# Redesigning a nanobody against ribosomal protein bS20

The target was bS20, a protein of the small subunit of the bacterial ribosome. The site was a largely helical surface mixing charged side chains with hydrophobic patches.

Target sequence: MANHPSALKRHRQSVKHRAQNIEMRAKVKAAIKKLKVAKKDDVANLLRQVSSLLHKAAQKGVIHKRNASRRISRLTKSTHKKAA

Starting nanobody: QVKLEESGGGLVQAGGSLRLSCAASERTAMRNDIAWFRQAPGAEREFVAVIFRFGGITYYADSVKGRFTISRDNAKVTVYLQMNNLKREDTAVYFCAVARPFARLLREKEYDYWGQGTQVTVSS

Predicted complex (target, then binder):
């Protein structure tokens, strides 16, 4: 049976994890925004940076691995749809 | 040291297809971005395609976009380049290369390990 100190520790860890998740999602969002306005010469490197952030978020359980893969695939398609 | 061996080159008619393979001697090569470059006679090496270490994300030169597909098989320690609808201007020696960590990816100087190359010749 959990005692009072153990319940408080689990609560504090839960609050910290939610804050970390929000921060990591914000980093992903900012990186995607930067990619959308990137010059052509920078697109490949920014796409690599976004893919690394999404991978890290999936590793930490902030987003599902399947969701990370889907987002990366859609970003890859959108960056290749420039003029032609 | 990582050794890379390209194969699958040859002579093909315009409109045809080839599949190139790049086998790596070390499984650790698959933990890096891996790219294909090509060099036509008298030209500098030019970027063709890259597959990133994370998520299987790919990026292509405009000249091959929609015709070429890069892929990776980690179990076989091999990267592939599927080349469809080949054109005479695709004639070149094709090299695979492993990027250094944190490299900016489209320049050949950002790649530490290179294969010997495989010739692709596209006839009329």
């Amino acid at each position: 049976m959990a005692n009072h100190p153990s319940a408080l520790k689990r609560h504090r860890q839960s609050v910290k994890h939610r804050a970390q998740n929000i921060e990591m999602r914000a980093k992903v969002k900012a990186a995607i925004k930067k990619l959308k306005v990137a010059k052509k010469d920078d697109v490949a490197n920014l796409l690599r940076q976004v893919s690394s952030l999404l991978h890290k978020a999936a590793q930490k359980g902030v987003i599902h691995k399947r969701n990370a893969s889907r987002r990366i695939s859609r970003l890859t398609k959108s960056t290749h749809k420039k003029a032609a | 040291q990582v050794k890379l061996e390209e194969s699958g080159g040859g002579l093909v008619q315009a409109g045809g297809s080839l599949r190139l393979s790049c086998a790596a001697s070390e499984r650790t090569a698959m933990r890096n971005d891996i790219a294909w470059f090509r060099q036509a006679p008298g030209a500098e090496r030019e970027f063709v395609a890259v597959i990133f270490r994370f998520g299987g994300i790919t990026y292509y030169a405009d000249s091959v976009k929609g015709r070429f597909t890069i892929s990776r098989d980690n179990a076989k320690v091999t990267v592939y380049l599927q080349m469809n609808n080949l054109k005479r201007e695709d004639t070149a020696v094709y090299f695979c290369a492993v990027a250094r960590p944190f490299a900016r990816l489209l320049r050949e100087k950002e790649y530490d390990y290179w294969g010997q190359g495989t010739q692709v010749t596209v006839s009329s």

Residues are numbered sequentially along each chain, without an antibody numbering scheme. All structures and effects on binding here are computed, so they are plausible estimates rather than measurements.

At the start, the nanobody's Asp33 in CDR1 and Phe52 in CDR2 met the target's Arg48, as did the CDR3 backbone. Other CDR2 residues covered the target's Leu47, His55 and Ile72, while the framework reached its Lys40 and His80. Each round applied substitutions to the best design so far.

## Round 1: aspartate 33 to glutamate, isoleucine 57 to alanine

This pair was predicted to improve binding and was carried forward. The longer Glu33 kept the salt bridge to the target's Arg48. In CDR2, Ile57 had rested against the target's Leu47 and Ile72, whereas Ala57 only grazed that patch. The nanobody's Phe52 gained contact with the target's Ala44, while Tyr59 and Leu106 each lost a contact. These shifts do not clearly explain the gain.

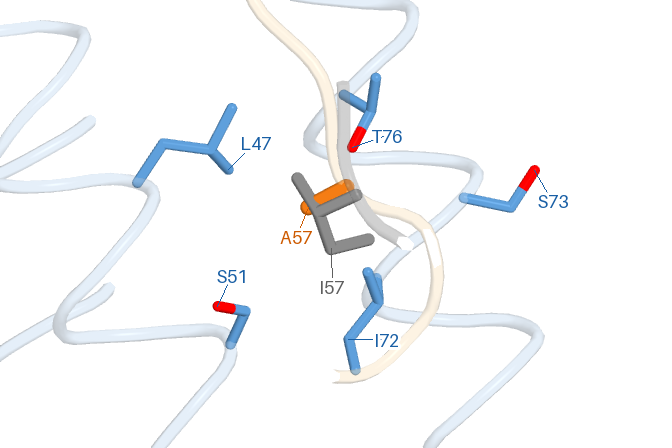
Isoleucine 57 to alanine near the target's Leu47, Ser51 and Ile72, with the old side chain gray, the new one orange and target residues blue. Each close-up shows one of several predicted models, with close polar atoms joined by dashes; the text follows the consensus of the predictions, so the two can differ.

## Round 2: arginine 104 to tryptophan, leucine 105 to arginine

These CDR3 substitutions were predicted to impair binding, and the variant could not be placed reliably. Tryptophan cannot replace Arg104's salt bridge to the target's Asp42. Leu105 had lain against the target's Arg48, where another arginine might be repelled.

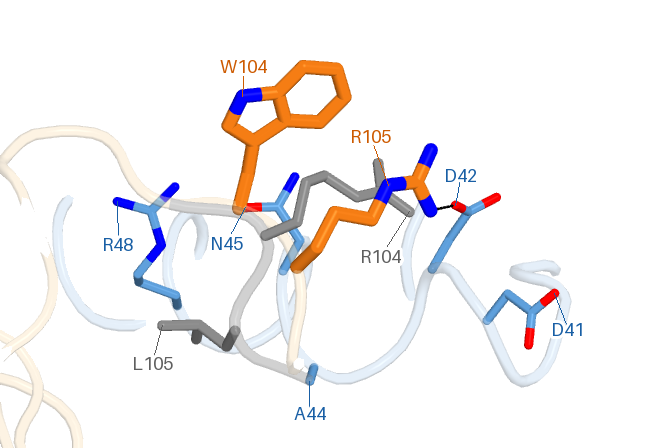
Arginine 104 to tryptophan and leucine 105 to arginine, near the target's Asp42, Asn45 and Arg48.

## Round 3: glutamate 33 to aspartate, phenylalanine 52 to tyrosine, arginine 104 to valine

The variant underperformed badly in silico, with no trustworthy binding arrangement. Valine removed the charge facing the target's Asp42, and aspartate shortened the side chain paired with its Arg48. Tyrosine added a hydroxyl to a ring that had touched the target's Ala44, Leu47 and Arg48.

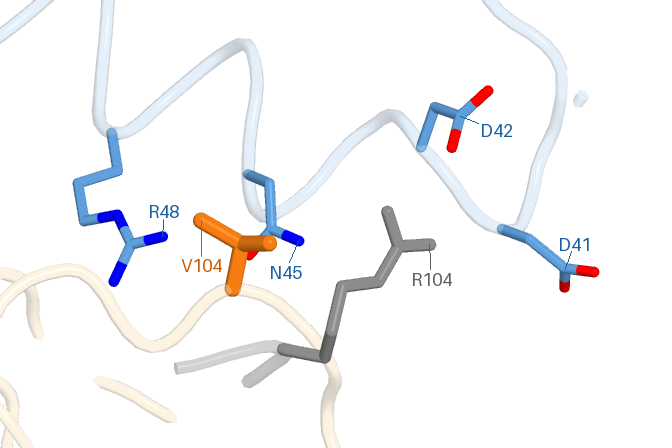
Arginine 104 to valine, overlaid on the earlier pose near the target's Asp41, Asp42 and Asn45.

## Round 4: phenylalanine 54 to histidine, alanine 103 to glutamate, leucine 106 to phenylalanine

Together these were predicted to diminish binding sharply, and the pose became uncertain. Histidine offered a more polar ring where Phe54 had met the target's Ser52 and His55. CDR3 gained charge at position 103, whose backbone had bonded to the target's Arg48, and bulk at position 106, near its Ala44.

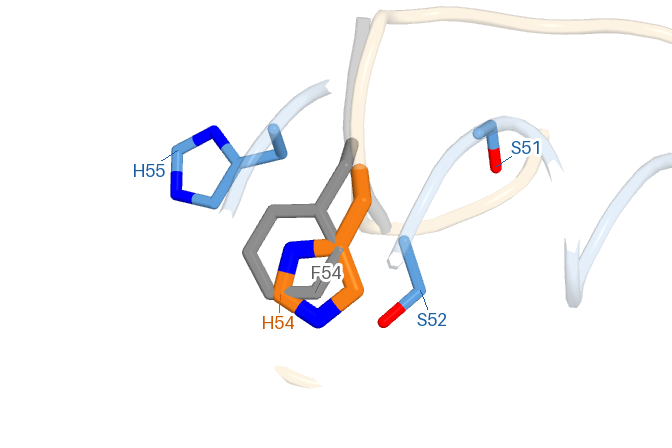
Phenylalanine 54 to histidine, superimposed on the earlier pose beside the target's Ser51, Ser52 and His55.

## Round 5: alanine 57 to threonine, tyrosine 59 to methionine, phenylalanine 102 to aspartate

Predicted binding was greatly impaired, and no credible complex emerged. Ala57 and Phe102 had made only glancing contacts, but Tyr59 had covered the target's Val43 and Ala44. Flexible methionine may cover that patch less well than a flat ring, although its effect was not isolated.

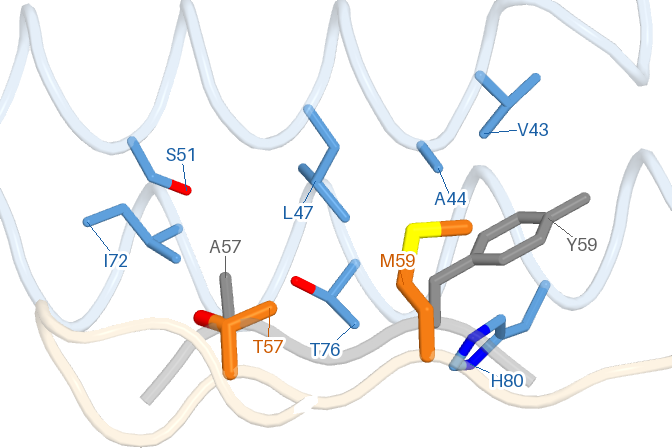
Alanine 57 to threonine and tyrosine 59 to methionine, near the target's Val43, Ala44, Leu47 and Ile72.

## Round 6: phenylalanine 54 to asparagine, alanine 103 to tyrosine

This pair fell far behind in silico and left the nanobody's placement unresolved. Asparagine gave up the nonpolar surface that had faced the target's Ser52 and His55. Tyrosine may also have crowded the close approach of CDR3 to the target's Arg48.

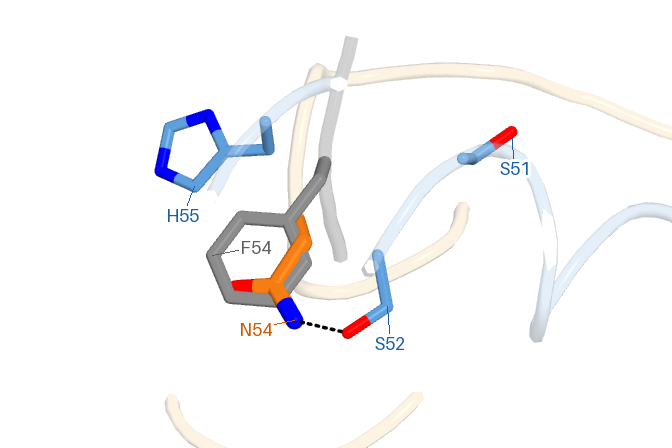
Phenylalanine 54 to asparagine beside the target's Ser51, Ser52 and His55.

## Round 7: phenylalanine 54 to tryptophan, tyrosine 59 to lysine

The substitutions were predicted to impair binding severely, and no dependable pose was found. Tryptophan may have been too broad for the spot beside the target's His55. Lysine brought a charge to the target's nonpolar Val43 and Ala44.

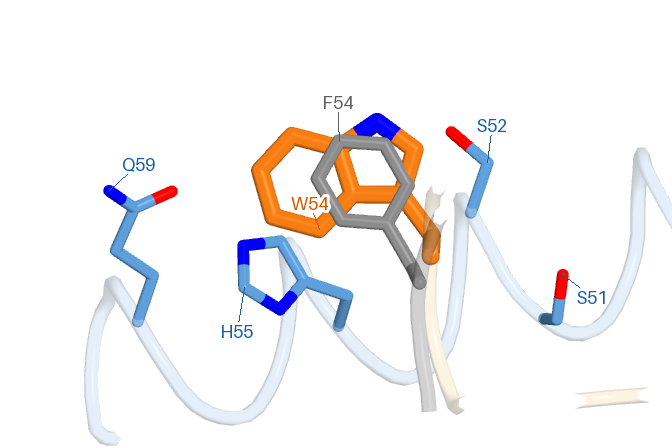
Phenylalanine 54 to tryptophan, laid onto the earlier pose near the target's Ser52, His55 and Gln59.

## Round 8: phenylalanine 54 to isoleucine, phenylalanine 102 to leucine

Predicted binding was essentially unchanged, and the pair was not kept. Ile54 still touched the target's Ser52 and His55, and Leu102 brushed its Arg48 as before. The nanobody's Tyr59 and Tyr60 gained contacts with the target's His80, while Phe52 traded the target's Ala44 for Ser51. Neither replaced ring appeared essential.

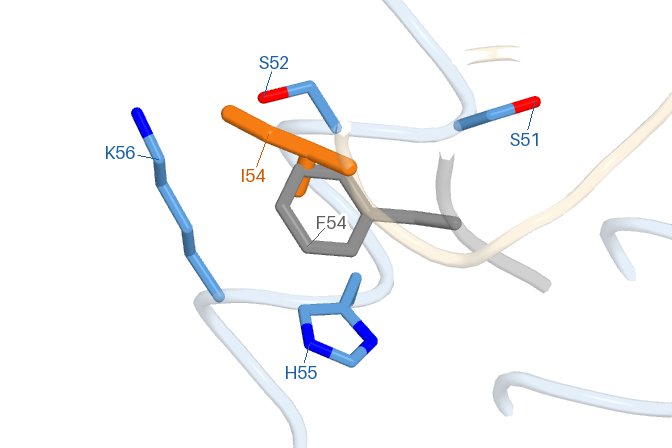
Phenylalanine 54 to isoleucine next to the target's Ser52, His55 and Lys56.

## Round 9: phenylalanine 52 to threonine, phenylalanine 54 to leucine, alanine 57 to leucine

This CDR2 variant underperformed by a wide margin in silico and had no convincing pose. Leu54 resembled the tolerated isoleucine, so suspicion falls more on the other two. Threonine offered less surface to the target's Leu47 and Arg48, and Leu57 restored bulk near its Ile72.

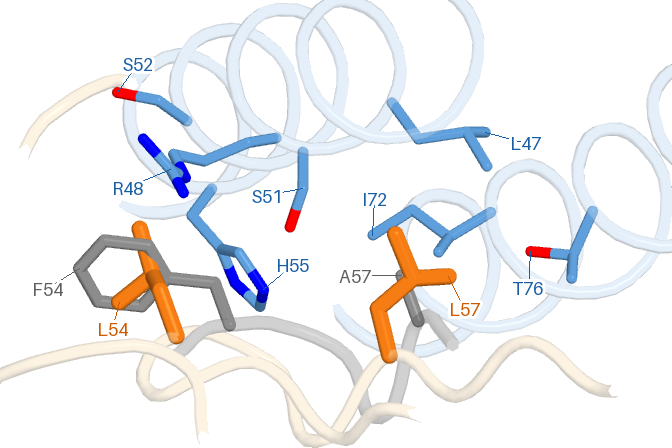
Phenylalanine 54 to leucine and alanine 57 to leucine, near the target's Leu47, His55 and Ile72.

## Round 10: glutamate 33 to aspartate, arginine 104 to valine

The pair was predicted to diminish binding greatly, again without a reliable pose. Round 3's failure therefore did not require Tyr52. Because Asp33 had paired with the target's Arg48 in the starting design, losing Arg104's salt bridge to the target's Asp42 is the likelier cause.

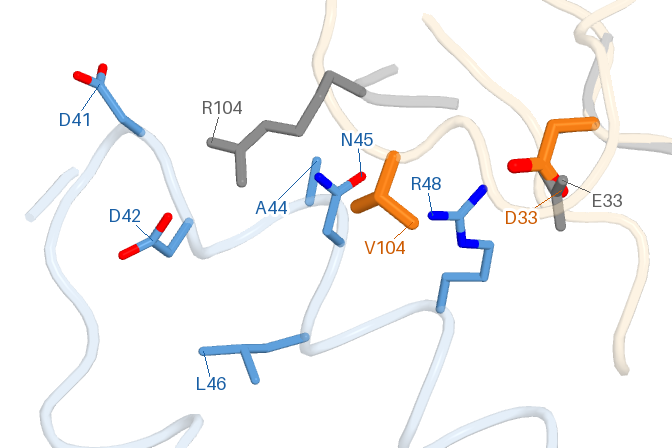
Glutamate 33 to aspartate and arginine 104 to valine, overlaid on the earlier pose near the target's Asp42 and Arg48.

## Round 11: tyrosine 59 to leucine, arginine 104 to tyrosine

A large drop in binding was predicted, and the complex was poorly defined. Leucine removed the ring over the target's Val43 and Ala44. Tyrosine, like tryptophan and valine before it, offered no positive charge to the target's Asp42.

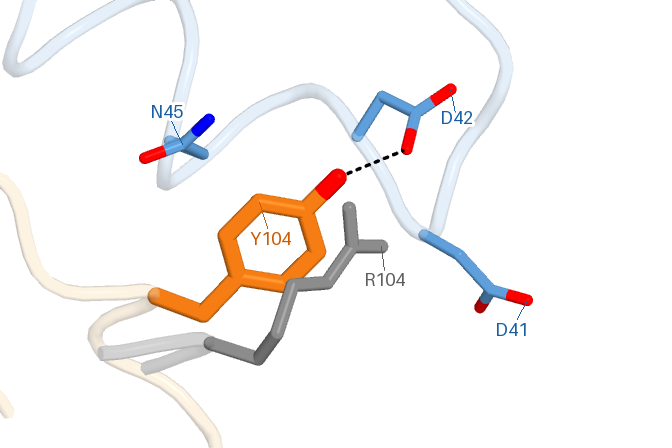
Arginine 104 to tyrosine near the target's Asp41, Asp42 and Asn45.

## Round 12: phenylalanine 52 to tyrosine, glycine 55 to proline, alanine 57 to leucine

These substitutions underperformed heavily in silico, leaving the binding mode in doubt. Gly55 had only skimmed the target's Ile72, but proline restricts the backbone and may have distorted CDR2. Tyr52 and Leu57 both added bulk around the target's Leu47.

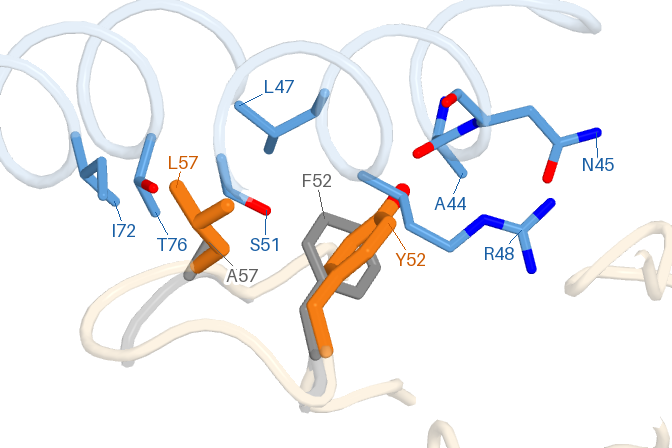
Phenylalanine 52 to tyrosine and alanine 57 to leucine, superimposed on the earlier pose near the target's Leu47, Arg48 and Ile72.

## Round 13: glycine 55 to tryptophan, alanine 103 to asparagine, arginine 107 to lysine

This set was predicted to boost binding and became the best design so far. Where glycine had no side chain, Trp55 nestled among the target's Ser51, Leu54, His55, Ala58, Ala68, Ser69 and Ile72, and hydrogen-bonded to the Ser51 backbone. Tryptophan suits such a pocket, pairing a broad nonpolar face with a hydrogen-bond donor.

Asn103 preserved the backbone bond to the target's Arg48, and position 107 still made no lasting contact. The nanobody's Phe54, Arg104 and Leu106 gained contacts with the target's Ser51, Asn45 and Ala44, respectively, while Phe52 lost Ala44. Trp55 is the most plausible source of the gain, though it was not tested alone.

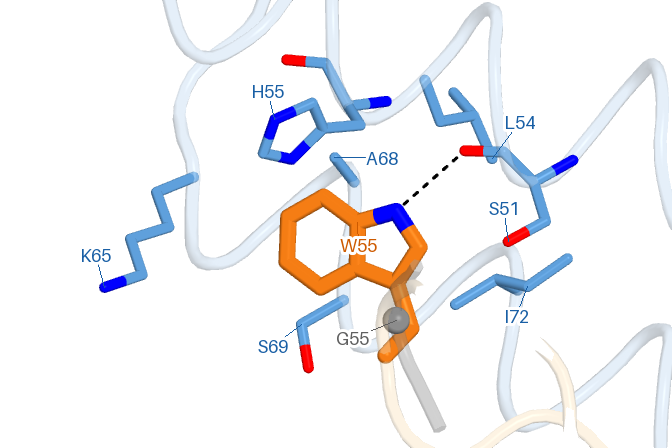
Glycine 55 to tryptophan among the target's Ser51, Leu54, His55, Ala68 and Ile72.

## Round 14: phenylalanine 52 to arginine, tyrosine 59 to phenylalanine, proline 101 to threonine

The combination was predicted to impair binding drastically, and no well-supported pose remained. Arg52 put a positive charge where a ring had met the target's Leu47 and Arg48, which may have been repulsive. Phe59 lacked only a hydroxyl, while replacing Pro101, at the edge of the interface, may have loosened CDR3.

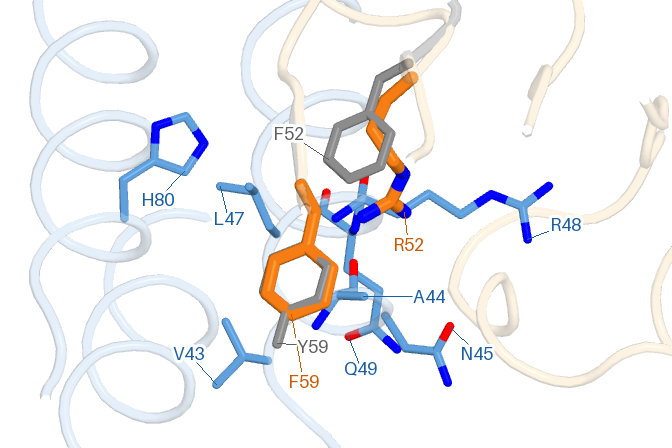
Phenylalanine 52 to arginine and tyrosine 59 to phenylalanine, laid onto the earlier pose near the target's Val43, Leu47 and Arg48.

## Round 15: alanine 29 to valine, phenylalanine 52 to leucine

The pair outperformed the best design so far in silico and replaced it. Position 29 in CDR1 had no stable target contact before or after. Leu52 touched the target's Leu47 and Arg48 just as phenylalanine had. A smaller hydrophobic side chain may fit there more comfortably, but the contacts alone do not explain the gain.

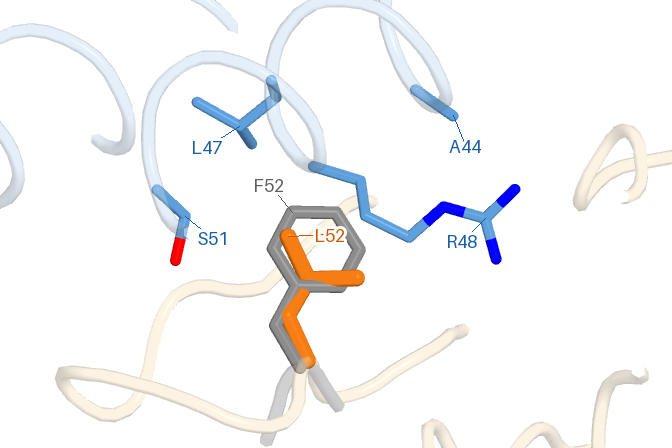
Phenylalanine 52 to leucine beside the target's Ala44, Leu47 and Arg48.

## Round 16: asparagine 32 to tyrosine, leucine 52 to phenylalanine, glutamate 108 to proline

Predicted binding was strongly diminished. Position 52 lost its hold on the target's Leu47 and Arg48, and the nanobody's Thr58 and Lys65 lost contacts with the target's His80. Positions 32 and 108 had no persistent target contact in either design, so any effect was probably indirect, perhaps through proline reshaping CDR3.

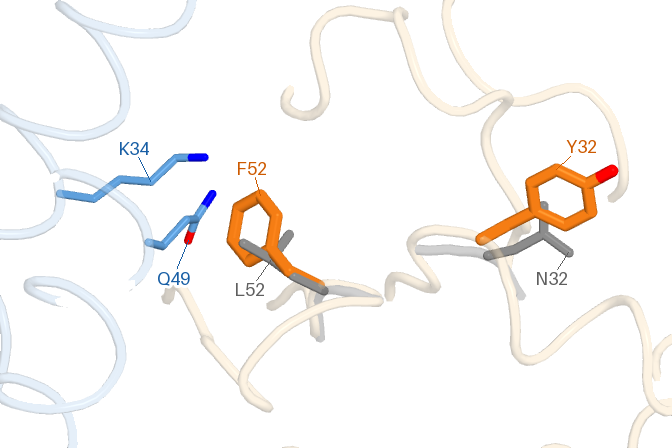
Asparagine 32 to tyrosine and leucine 52 to phenylalanine, with the old binder laid onto the new pose and the target's Lys34 and Gln49 drawn.

## Round 17: leucine 52 to phenylalanine, lysine 109 to serine

These substitutions were predicted to impair binding. Phe52 still met the target's Leu47 and Arg48, and position 109 in CDR3 remained without a regular partner. However, the nanobody's Thr58 lost its backbone hydrogen bond to the target's His80, and Tyr59 parted from the target's Thr79. The larger ring may have nudged CDR2 away.

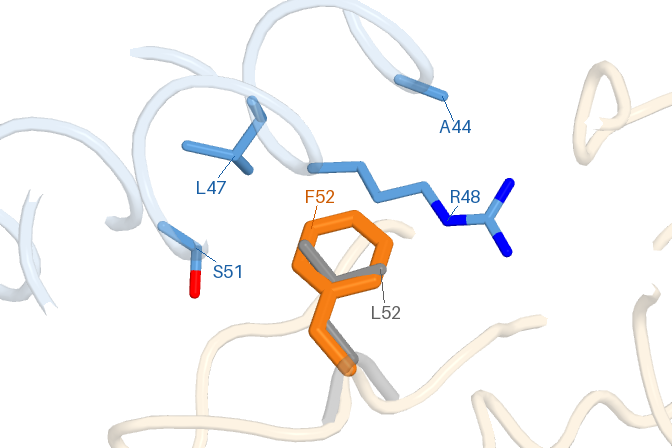
Leucine 52 to phenylalanine near the target's Ala44, Leu47 and Arg48.

## Round 18: asparagine 32 to tyrosine, leucine 52 to phenylalanine

This pair underperformed in silico, though less than in round 16, which pointed to Pro108 as an added burden there. Tyr32 made no lasting contact, and Phe52 stayed against the target's Leu47 and Arg48. The same Thr58 and Tyr59 contacts disappeared as in round 17, and the nanobody's Leu105 lost the target's Ala44. Restoring phenylalanine accompanied a decline each time, which supports leucine here.

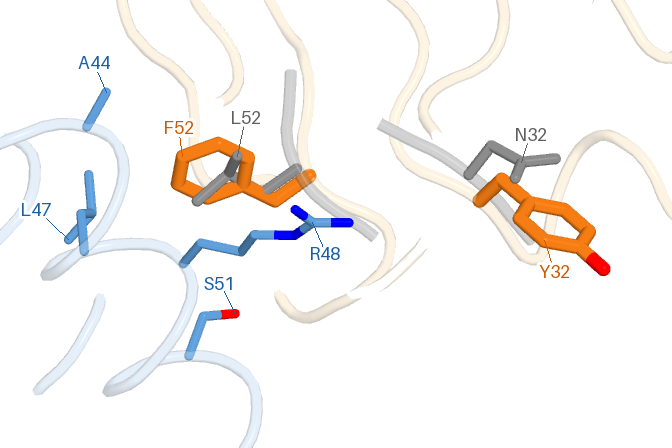
Asparagine 32 to tyrosine and leucine 52 to phenylalanine, with the target's Leu47, Arg48 and Ser51 drawn.

## The final design

The best design overall came from round 15. It carried Val29, Glu33, Leu52, Trp55, Ala57, Asn103 and Lys107, and was predicted to bind far better than the starting nanobody, with a confidently modelled interface.

Final nanobody: QVKLEESGGGLVQAGGSLRLSCAASERTVMRNEIAWFRQAPGAEREFVAVILRFWGATYYADSVKGRFTISRDNAKVTVYLQMNNLKREDTAVYFCAVARPFNRLLKEKEYDYWGQGTQVTVSS

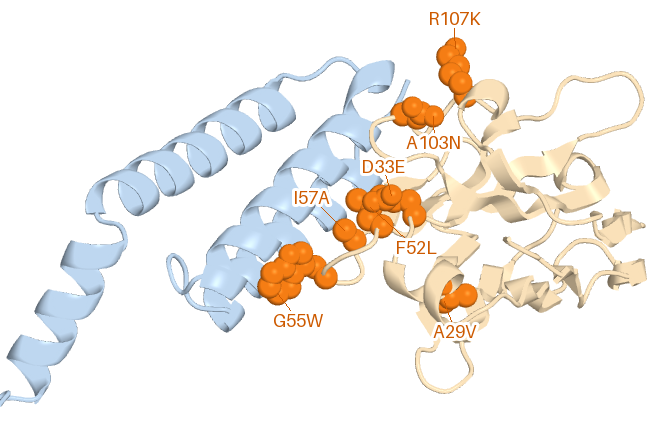
The final complex, with the target pale blue, the nanobody pale orange and side chains that differ from the start as orange spheres.

## What this target wants from a binder

The predictions favor tryptophan at nanobody position 55, filling the pocket between the target's Leu54, Ala68 and Ile72, with a small residue nearby at 57. They favor leucine at 52 against the target's Leu47 and Arg48, and phenylalanine or isoleucine at 54 against its His55. Tyr59, over the target's Val43 and Ala44, is worth keeping, since every variant that replaced it fared poorly.

Around this core, the modelled interface paired the nanobody's Arg104 with the target's Asp42, and its Asp62 with the target's Lys40. Glu33 lay against the target's Arg48, although the final model showed no salt bridge there. The CDR3 backbone at 103 and 105 bonded to the target's Asn45 and Arg48, while the nanobody's Thr58, Tyr60 and Lys65 held the target's His80.

The predictions argue against removing the charge at 104, placing positive charges near the target's Arg48, using polar residues at 52 or 54, and introducing proline at 55 or 108. Every substitution came with others, so these preferences remain inferences from combinations.